Researcher: The target is a saposin B-type domain-containing protein from Strongyloidea: MDYLCEFCNAVILKLKERQKAEANFEENMRDECWKYNQTDLDDGNVCELINKVALQRLKNDDAEKICIEEKMCPDKVKELKEKEEKEQKAKDEAERRKMEEEERKVNEEIESIKNEGARIEYEKRRKEEARRKSEKARISHVGNATGYDDTS

The starting design is a 93-residue minibinder: QDKDSGKKLRITFYDDKTGEIITLIVDEDFDISKIPEVFKDNPNITRIKIENLDDPDDSIEFKVNKKTRKKIAPLLFLFIRIYKKGDFSFLLQ

The two are predicted to dock like this:
Amino acid sequence: MDYLCEFCNAVILKLKERQKAEANFEENMRDECWKYNQTDLDDGNVCELINKVALQRLKNDDAEKICIEEKMCPDKVKELKEKEEKEQKAKDEAERRKMEEEERKVNEEIESIKNEGARIEYEKRRKEEARRKSEKARISHVGNATGYDDTS
Amino acid sequence: QDKDSGKKLRITFYDDKTGEIITLIVDEDFDISKIPEVFKDNPNITRIKIENLDDPDDSIEFKVNKKTRKKIAPLLFLFIRIYKKGDFSFLLQ
């Protein structure tokens, strides 16, 4: 279980409570942050949360908003937007694939029609050639001399 | 000052590969400078658990990664500062 968001909210809410109750809150927080910064952390300024949470933000902003901006809570609006975009892209891809499949089927049908047309044209040429050979043979027959009288 | 309840916290730092790294007991005498030291000395922390020793059900646990590490250290520092000045409960989580 990961309760980082809840932890951030609890701390910020308590800071808001203390800000209202303590006359020297701002001075006390800066003093504690200064002490912490003297410890020489290799991860940079460890009072970064305090530095980014201006006292006006602490007073005026919801703890959840602050914690979202500090990346300790998920941004549900942004996540919903990203999920909707993913779903739309998936729908678009599915539709594109469907359209590509339909186009492929159409192209296969066109190619089959072309092949049938080529087959029909080939048969037409063969019939015409056979007709011309038959006509030529008829003409040759008419030109033969007749030498039959008898024999026998 | 505010309450003499004897409330104590136990903060345990873990590495998922090796288990428990270090345990700190936070009482009235706790030196808050130990928080940055633990993070400096232990770059492989992946999980932190905070337990109220006076109320075992009042606890919280969260993961630590590269992105959150820099923010968790000061957040834990602030938490301990607030805790030492007054009551703090996780039961509403």
């Amino acid at each position: 279980m990961d309760y980082l968001c809840e932890f951030c909210n609890a701390v910020i809410l308590k800071l808001k409570e203390r800000q209202k109750a303590e006359a020297n809150f701002e001075e006390n927080m800066r003093d504690e942050c200064w002490k912490y910064n003297q410890t020489d952390l290799d991860d940079g300024n460890v009072c970064e949360l305090i530095n980014k949470v201006a006292l006006q933000r602490l007073k005026n902003d919801d703890a959840e908003k602050i914690c979202i901006e500090e990346k300790m809570c998920p941004d549900k609006v942004k996540e919903l937007k990203e999920k909707e975009e993913k779903e739309q892209k998936a729908k678009d891809e599915a539709e594109r694939r469907k359209m590509e499949e339909e186009e492929r089927k159409v192209n296969e049908e066109i190619e089959s029609i072309k092949n049938e047309g080529a087959r029909i044209e080939y048969e037409k040429r063969r019939k015409e050639e056979a007709r011309r050979k038959s006509e030529k043979a008829r003409i040759s027959h008419v030109g033969n001399a007749t030498g039959y009288d008898d024999t026998s | 000052q505010d309450k003499d309840s004897g409330k104590k916290l136990r903060i345990t730092f873990y590495d998922d590969k090796t288990g428990e790294i270090i345990t700190l007991i936070v009482d009235e005498d706790f030196d808050i400078s130990k928080i940055p030291e633990v993070f400096k000395d232990n770059p492989n922390i992946t999980r932190i658990k905070i337990e109220n020793l006076d109320d075992p059900d009042d606890s919280i646990e969260f993961k630590v990664n590269k992105k959150t590490r820099k923010k968790i250290a000061p957040l834990l520092f602030l938490f301990i500062r607030i805790y030492k000045k007054g009551d703090f409960s996780f039961l509403l989580q």

Where do they meet?

Modeller: The binder's second helix covers a hydrophobic target surface that includes Phe7, Val11, Leu15, Met29 and Ile50, while its fourth strand runs beside target Asp2 and Tyr3. All structures and mutation effects here are inferred from computer predictions, not measured.

Researcher: What happens in the first trial, Pro36Ala/Ile60Met/Arg69Leu?

Modeller: Pro36 touches target Tyr36 and Leu41, Ile60 meets target Tyr3, Glu6 and Phe7, and Arg69 grazes target Asp43. The variant scores far below the start, which remains the template, our running best. It has no reliable placement, so contacts cannot explain the loss.

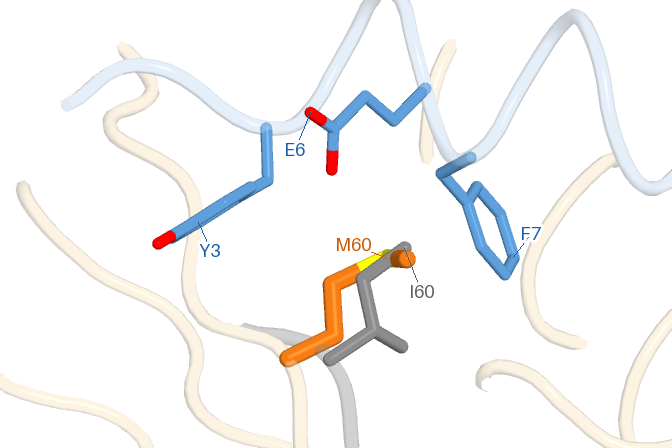
Ile60Met near target Tyr3, Glu6 and Phe7, with the old side chain gray, the new one orange and target residues blue. These views use one predicted model apiece and draw its polar contacts as dashes; the text follows the consensus of the predictions, so the two can differ.

Researcher: And Phe62Met/Leu75Ile/Lys85Arg?

Modeller: Phe62 contacts target Tyr3, Leu4 and Phe7; Leu75 nestles among target Phe7, Cys8, Val11, Leu49 and Met72; Lys85 brushes target Arg18. Predicted binding is much weaker, with no dependable pose. Hydrophobic shape may matter, though no mutation is isolated.

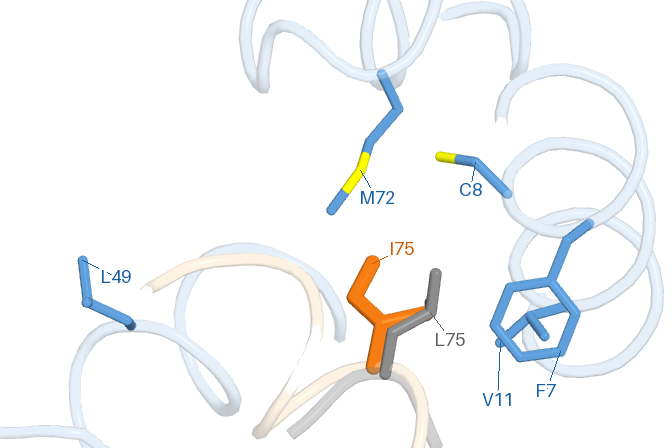
Leu75Ile among target Phe7, Cys8, Val11, Leu49 and Met72.

Researcher: What about Glu61Lys/Lys63Tyr/Arg69Gln?

Modeller: The backbones of Glu61 and Lys63 hydrogen-bond to target Tyr3 and Asp2 respectively, and Arg69 skims target Asp43. This set is expected to hurt. The arrangement becomes uncertain, leaving the cause open.

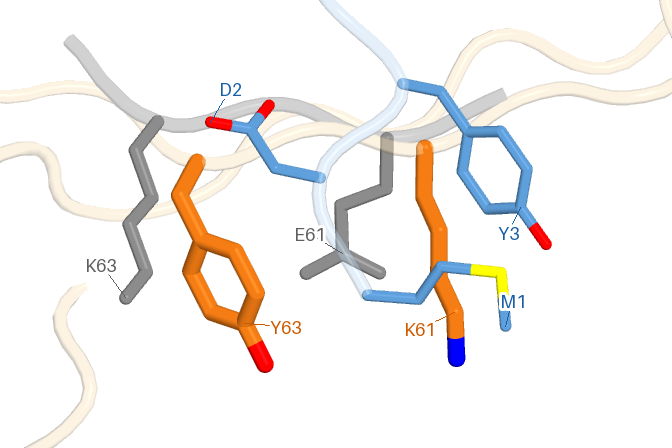
Lys63Tyr and Glu61Lys beside target Met1, Asp2 and Tyr3.

Researcher: How does Ile72Met/Phe77Met/Ile82Pro fare?

Modeller: Ile72 touches target Leu4, Phe77 target Glu32 and Tyr36, and Ile82 target Lys14 and Leu15. It badly underperforms in silico and cannot be placed reliably. Proline could disrupt the helix, although either methionine may contribute.

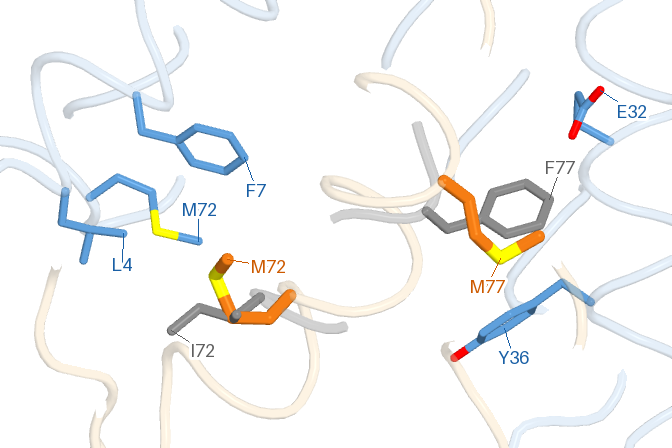
Phe77Met and Ile72Met with target Leu4, Phe7, Glu32, Tyr36 and Met72.

Researcher: What does Arg81Leu do alone?

Modeller: Arg81 rests against target Glu32. The mutant is predicted to bind more tightly and becomes the template. Leu81 keeps that contact and adds target Met29, while binder Leu91 reaches target Ala10. A nonpolar side chain probably suits the neighboring methionine better.

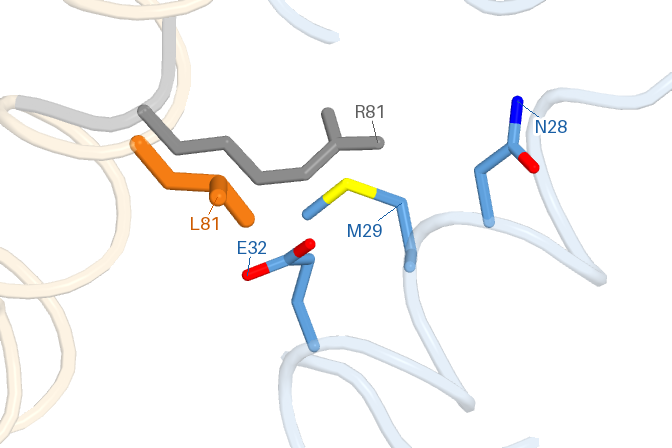
Arg81Leu beside target Asn28, Met29 and Glu32.

Researcher: And Ile60Tyr/Lys70Leu?

Modeller: Ile60 lies against target Tyr3, Glu6 and Phe7, and Lys70 forms a salt bridge with target Asp43. The pair scores about level with the template and is not kept. Tyr60 trades target Tyr3 for Ala10, and Leu70 still touches target Asp43. A new salt bridge from binder Asp58 to target Lys14 may offset the lost one.

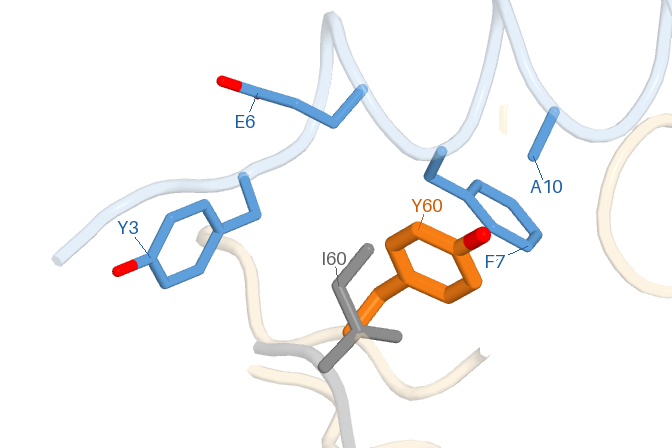
Ile60Tyr near target Tyr3, Glu6, Phe7 and Ala10.

Researcher: What comes of Lys63Tyr/Ile82Tyr?

Modeller: Lys63 engages target Asp2, and Ile82 target Lys14 and Leu15. Predicted binding hardly changes, so the template stays. Tyr82 adds a hydrogen bond to target Arg18, but position 63 loses its backbone bond and binder Leu78 leaves target Ile50. Gains and losses may cancel.

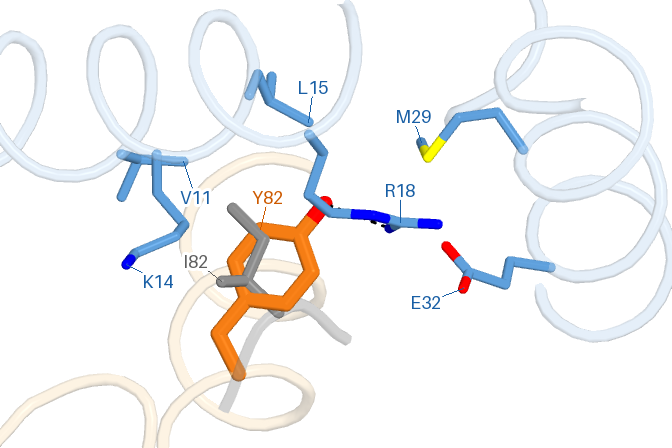
Ile82Tyr with target Lys14, Leu15 and Arg18.

Researcher: How about Lys63Arg/Leu76Gln/Leu78Glu?

Modeller: Lys63 meets target Asp2, Leu76 grazes target Phe7, and Leu78 touches target Ile50. This is expected to be a far weaker binder, with no trustworthy pose. Burying glutamate's charge against a hydrophobic surface is a plausible cause.

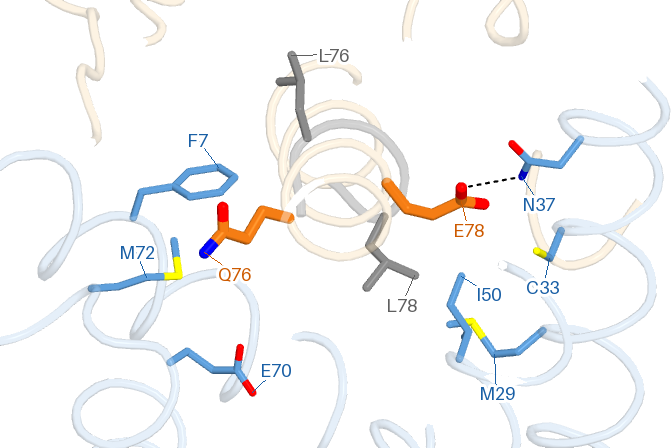
Leu78Glu and Leu76Gln near target Phe7, Met29 and Ile50.

Researcher: And Ser33Asp/Leu81His/Leu91Ala?

Modeller: Ser33 has no stable partner, Leu81 contacts target Met29 and Glu32, and Leu91 target Ala10 and Val11. The variant scores below the template. Asp33 gains a salt bridge to target Lys35, but His81 loses target Met29 and Ala91 makes no lasting contact. The lost packing seemingly outweighs the new charge pair.

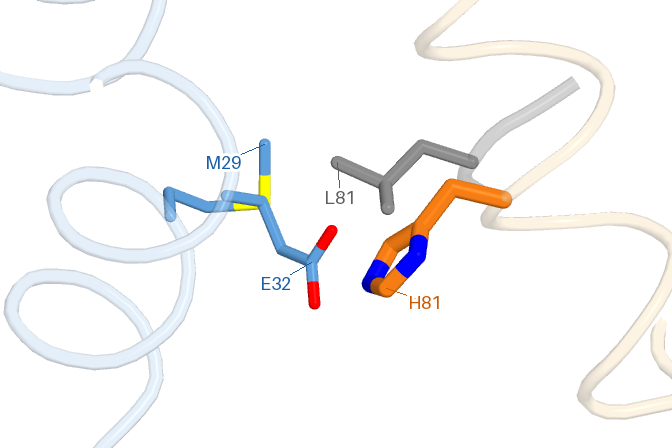
Leu81His beside target Met29 and Glu32.

Researcher: What does Leu78Met change?

Modeller: Leu78 sits against target Ile50. The mutation is expected to be neutral and is not carried forward. Met78 keeps that contact and adds target Leu15, suggesting room for another hydrophobic side chain.

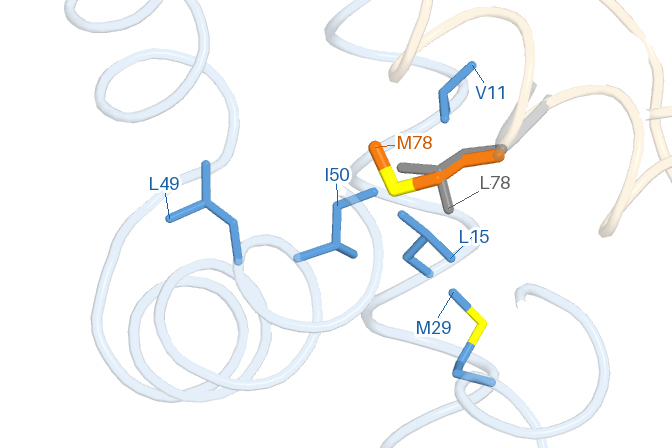
Leu78Met among target Val11, Leu15, Met29, Leu49 and Ile50.

Researcher: And Ile32Leu/Pro74Ala?

Modeller: Ile32 makes no consistent contact, and Pro74 touches target Val46. The pair outperforms the template in silico and replaces it. Leu32 reaches target Tyr36, Ala74 meets target Leu49 and Ile50, and binder Leu78 gains target Leu15. Alanine may regularize the helix, but either mutation could be responsible.

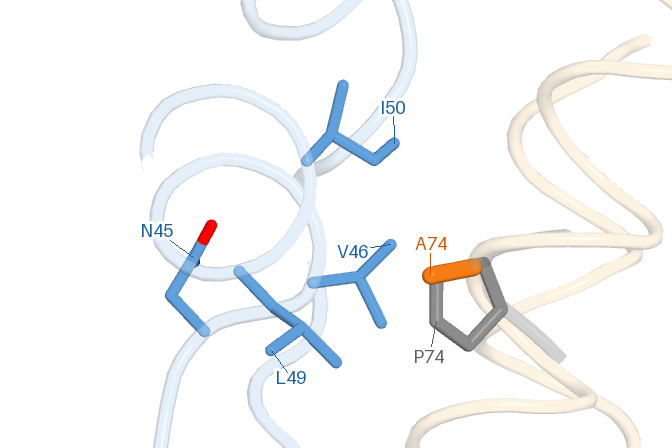
Pro74Ala near target Asn45, Val46, Leu49 and Ile50.

Researcher: What about Glu61Tyr?

Modeller: Glu61 hydrogen-bonds to target Tyr3, backbone to backbone. Predicted binding is about the same, and the template stands. Tyr61 preserves the bond, which presumably depends little on the side chain.

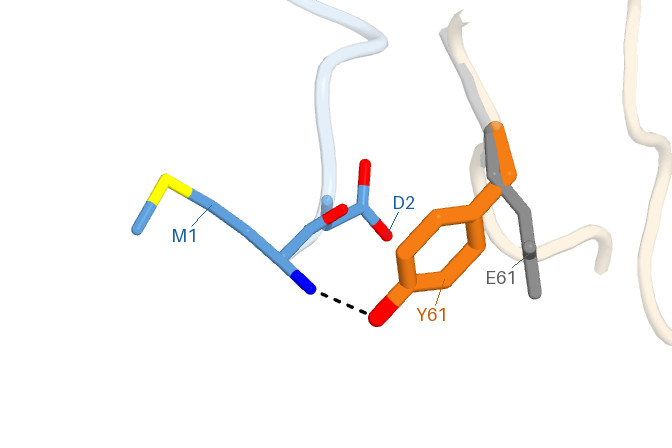
Glu61Tyr beside target Met1 and Asp2.

Researcher: How does Ser33Val/Leu75Asn do?

Modeller: Ser33 now touches target Tyr36, and Leu75 target Phe7, Cys8 and Val11. The variant is predicted to bind far more weakly, without a settled pose. A polar amide probably suits that nonpolar patch poorly, though Val33 may share the blame.

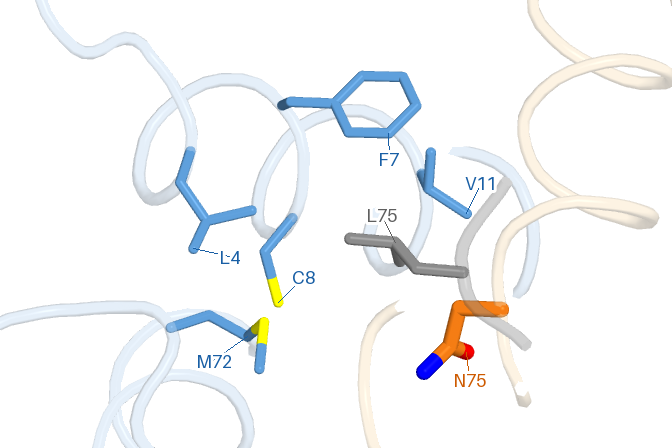
Leu75Asn, laid onto the template's pose, with target Phe7, Cys8 and Val11.

Researcher: And Ile82Leu/Gly86Phe/Leu92Phe?

Modeller: Ile82 contacts target Lys14 and Leu15, Gly86 has no regular partner, and Leu92 brushes target Tyr3. Together the mutations are expected to help, giving a new template. Leu82 adds target Arg18, Phe86 lies across target Lys14, Glu17 and Arg18, and Phe92 makes no persistent contact. The carbon stretches of those charged side chains likely offer packing surface, though the credit cannot be divided.

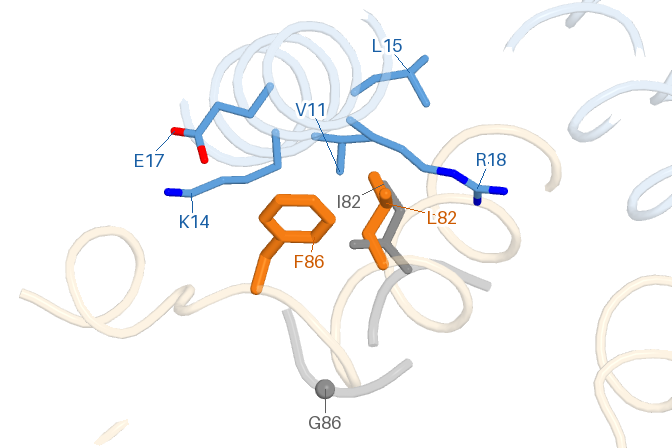
Ile82Leu and Gly86Phe with target Val11, Lys14, Leu15, Glu17 and Arg18.

Researcher: What happens with Leu75Lys?

Modeller: Leu75 sits among target Phe7, Cys8, Val11 and Met72. The mutant scores far below the template and has no reliable placement. This single change suggests that the pocket cannot accommodate lysine's charge.

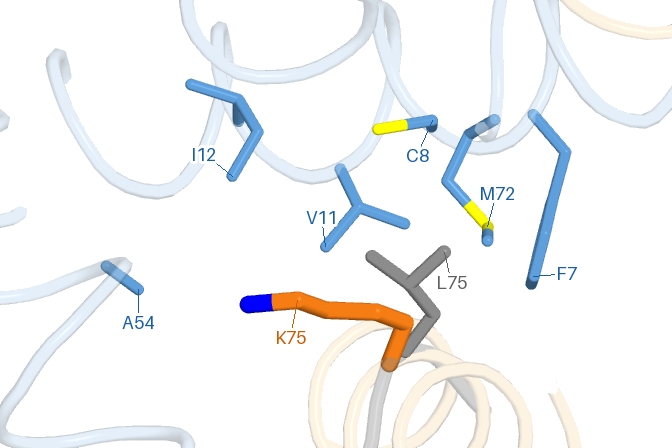
Leu75Lys, laid onto the template's pose, with target Phe7, Cys8, Val11 and Met72.

Researcher: And Lys63Arg/Leu78Ala/Phe88His?

Modeller: Lys63 engages target Asp2, Leu78 target Val11, Leu15 and Ile50, and Phe88 target Ala10 and Lys14. In silico it roughly matches the template, which stays. Arg63 retains the backbone bond, Ala78 keeps only target Ile50, and His88 has no stable contact. Bulk at 78 and 88 appears dispensable here.

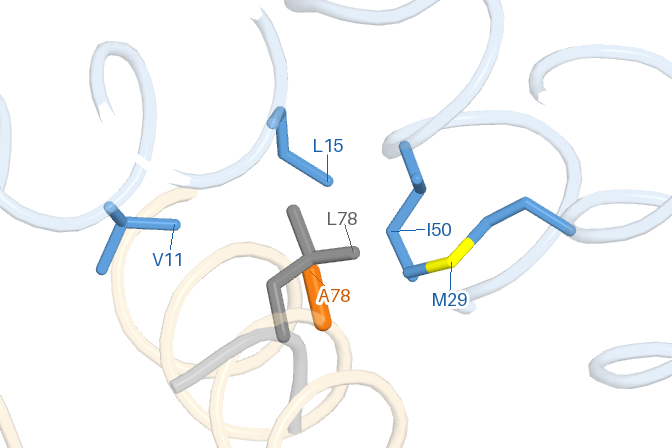
Leu78Ala among target Val11, Leu15, Met29 and Ile50.

Researcher: What about Pro36Ala/Leu81Met/Phe86Tyr?

Modeller: Pro36 touches target Asn37, Leu81 target Met29 and Glu32, and Phe86 target Lys14, Glu17 and Arg18. This is expected to be a weaker binder. Ala36 shifts to target Leu41, Met81 keeps both partners, and Tyr86 loses target Glu17. Binder Ser33, Phe39 and Arg69 also lose contacts, so the cost may be spread out.

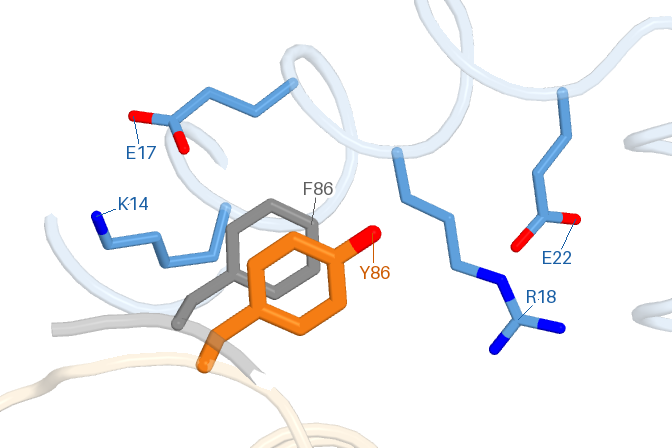
Phe86Tyr near target Lys14, Glu17, Arg18 and Glu22.

Researcher: Which design is best overall?

Modeller: The one carrying Ile32Leu/Pro74Ala/Arg81Leu/Ile82Leu/Gly86Phe/Leu92Phe. It has a confidently modelled interface and is predicted to bind much more tightly than the start: QDKDSGKKLRITFYDDKTGEIITLIVDEDFDLSKIPEVFKDNPNITRIKIENLDDPDDSIEFKVNKKTRKKIAALLFLFILLYKKFDFSFLFQ

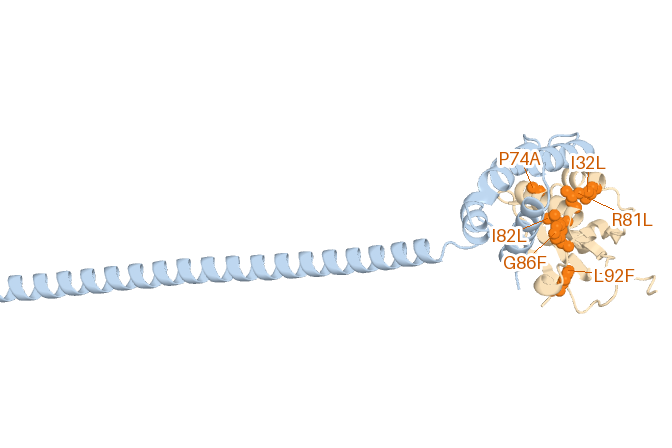
The final complex, with the target pale blue, the binder pale orange and side chains that differ from the start as orange spheres.

Researcher: So what does this target want from a binder?

Modeller: The predictions favor a hydrophobic helix face, with binder Leu75 and Phe79 over target Phe7 and Val11, flanked by binder Ile60 and Phe62. Binder positions 61 and 63 supply backbone hydrogen bonds and accept some substitutions, while 78 tolerates nonpolar residues of different sizes.

They also favor leucine at 81 against target Met29 and, as parts of combined changes, Leu32 with Ala74, and Leu82 with Phe86 over target Lys14 and Arg18.

Above all, they argue against replacing Leu75: lysine alone is very costly, as are the combinations containing asparagine or even isoleucine. Glutamate at 78, proline at 82 and alanine at 36 also look best avoided, although each appears only alongside other mutations.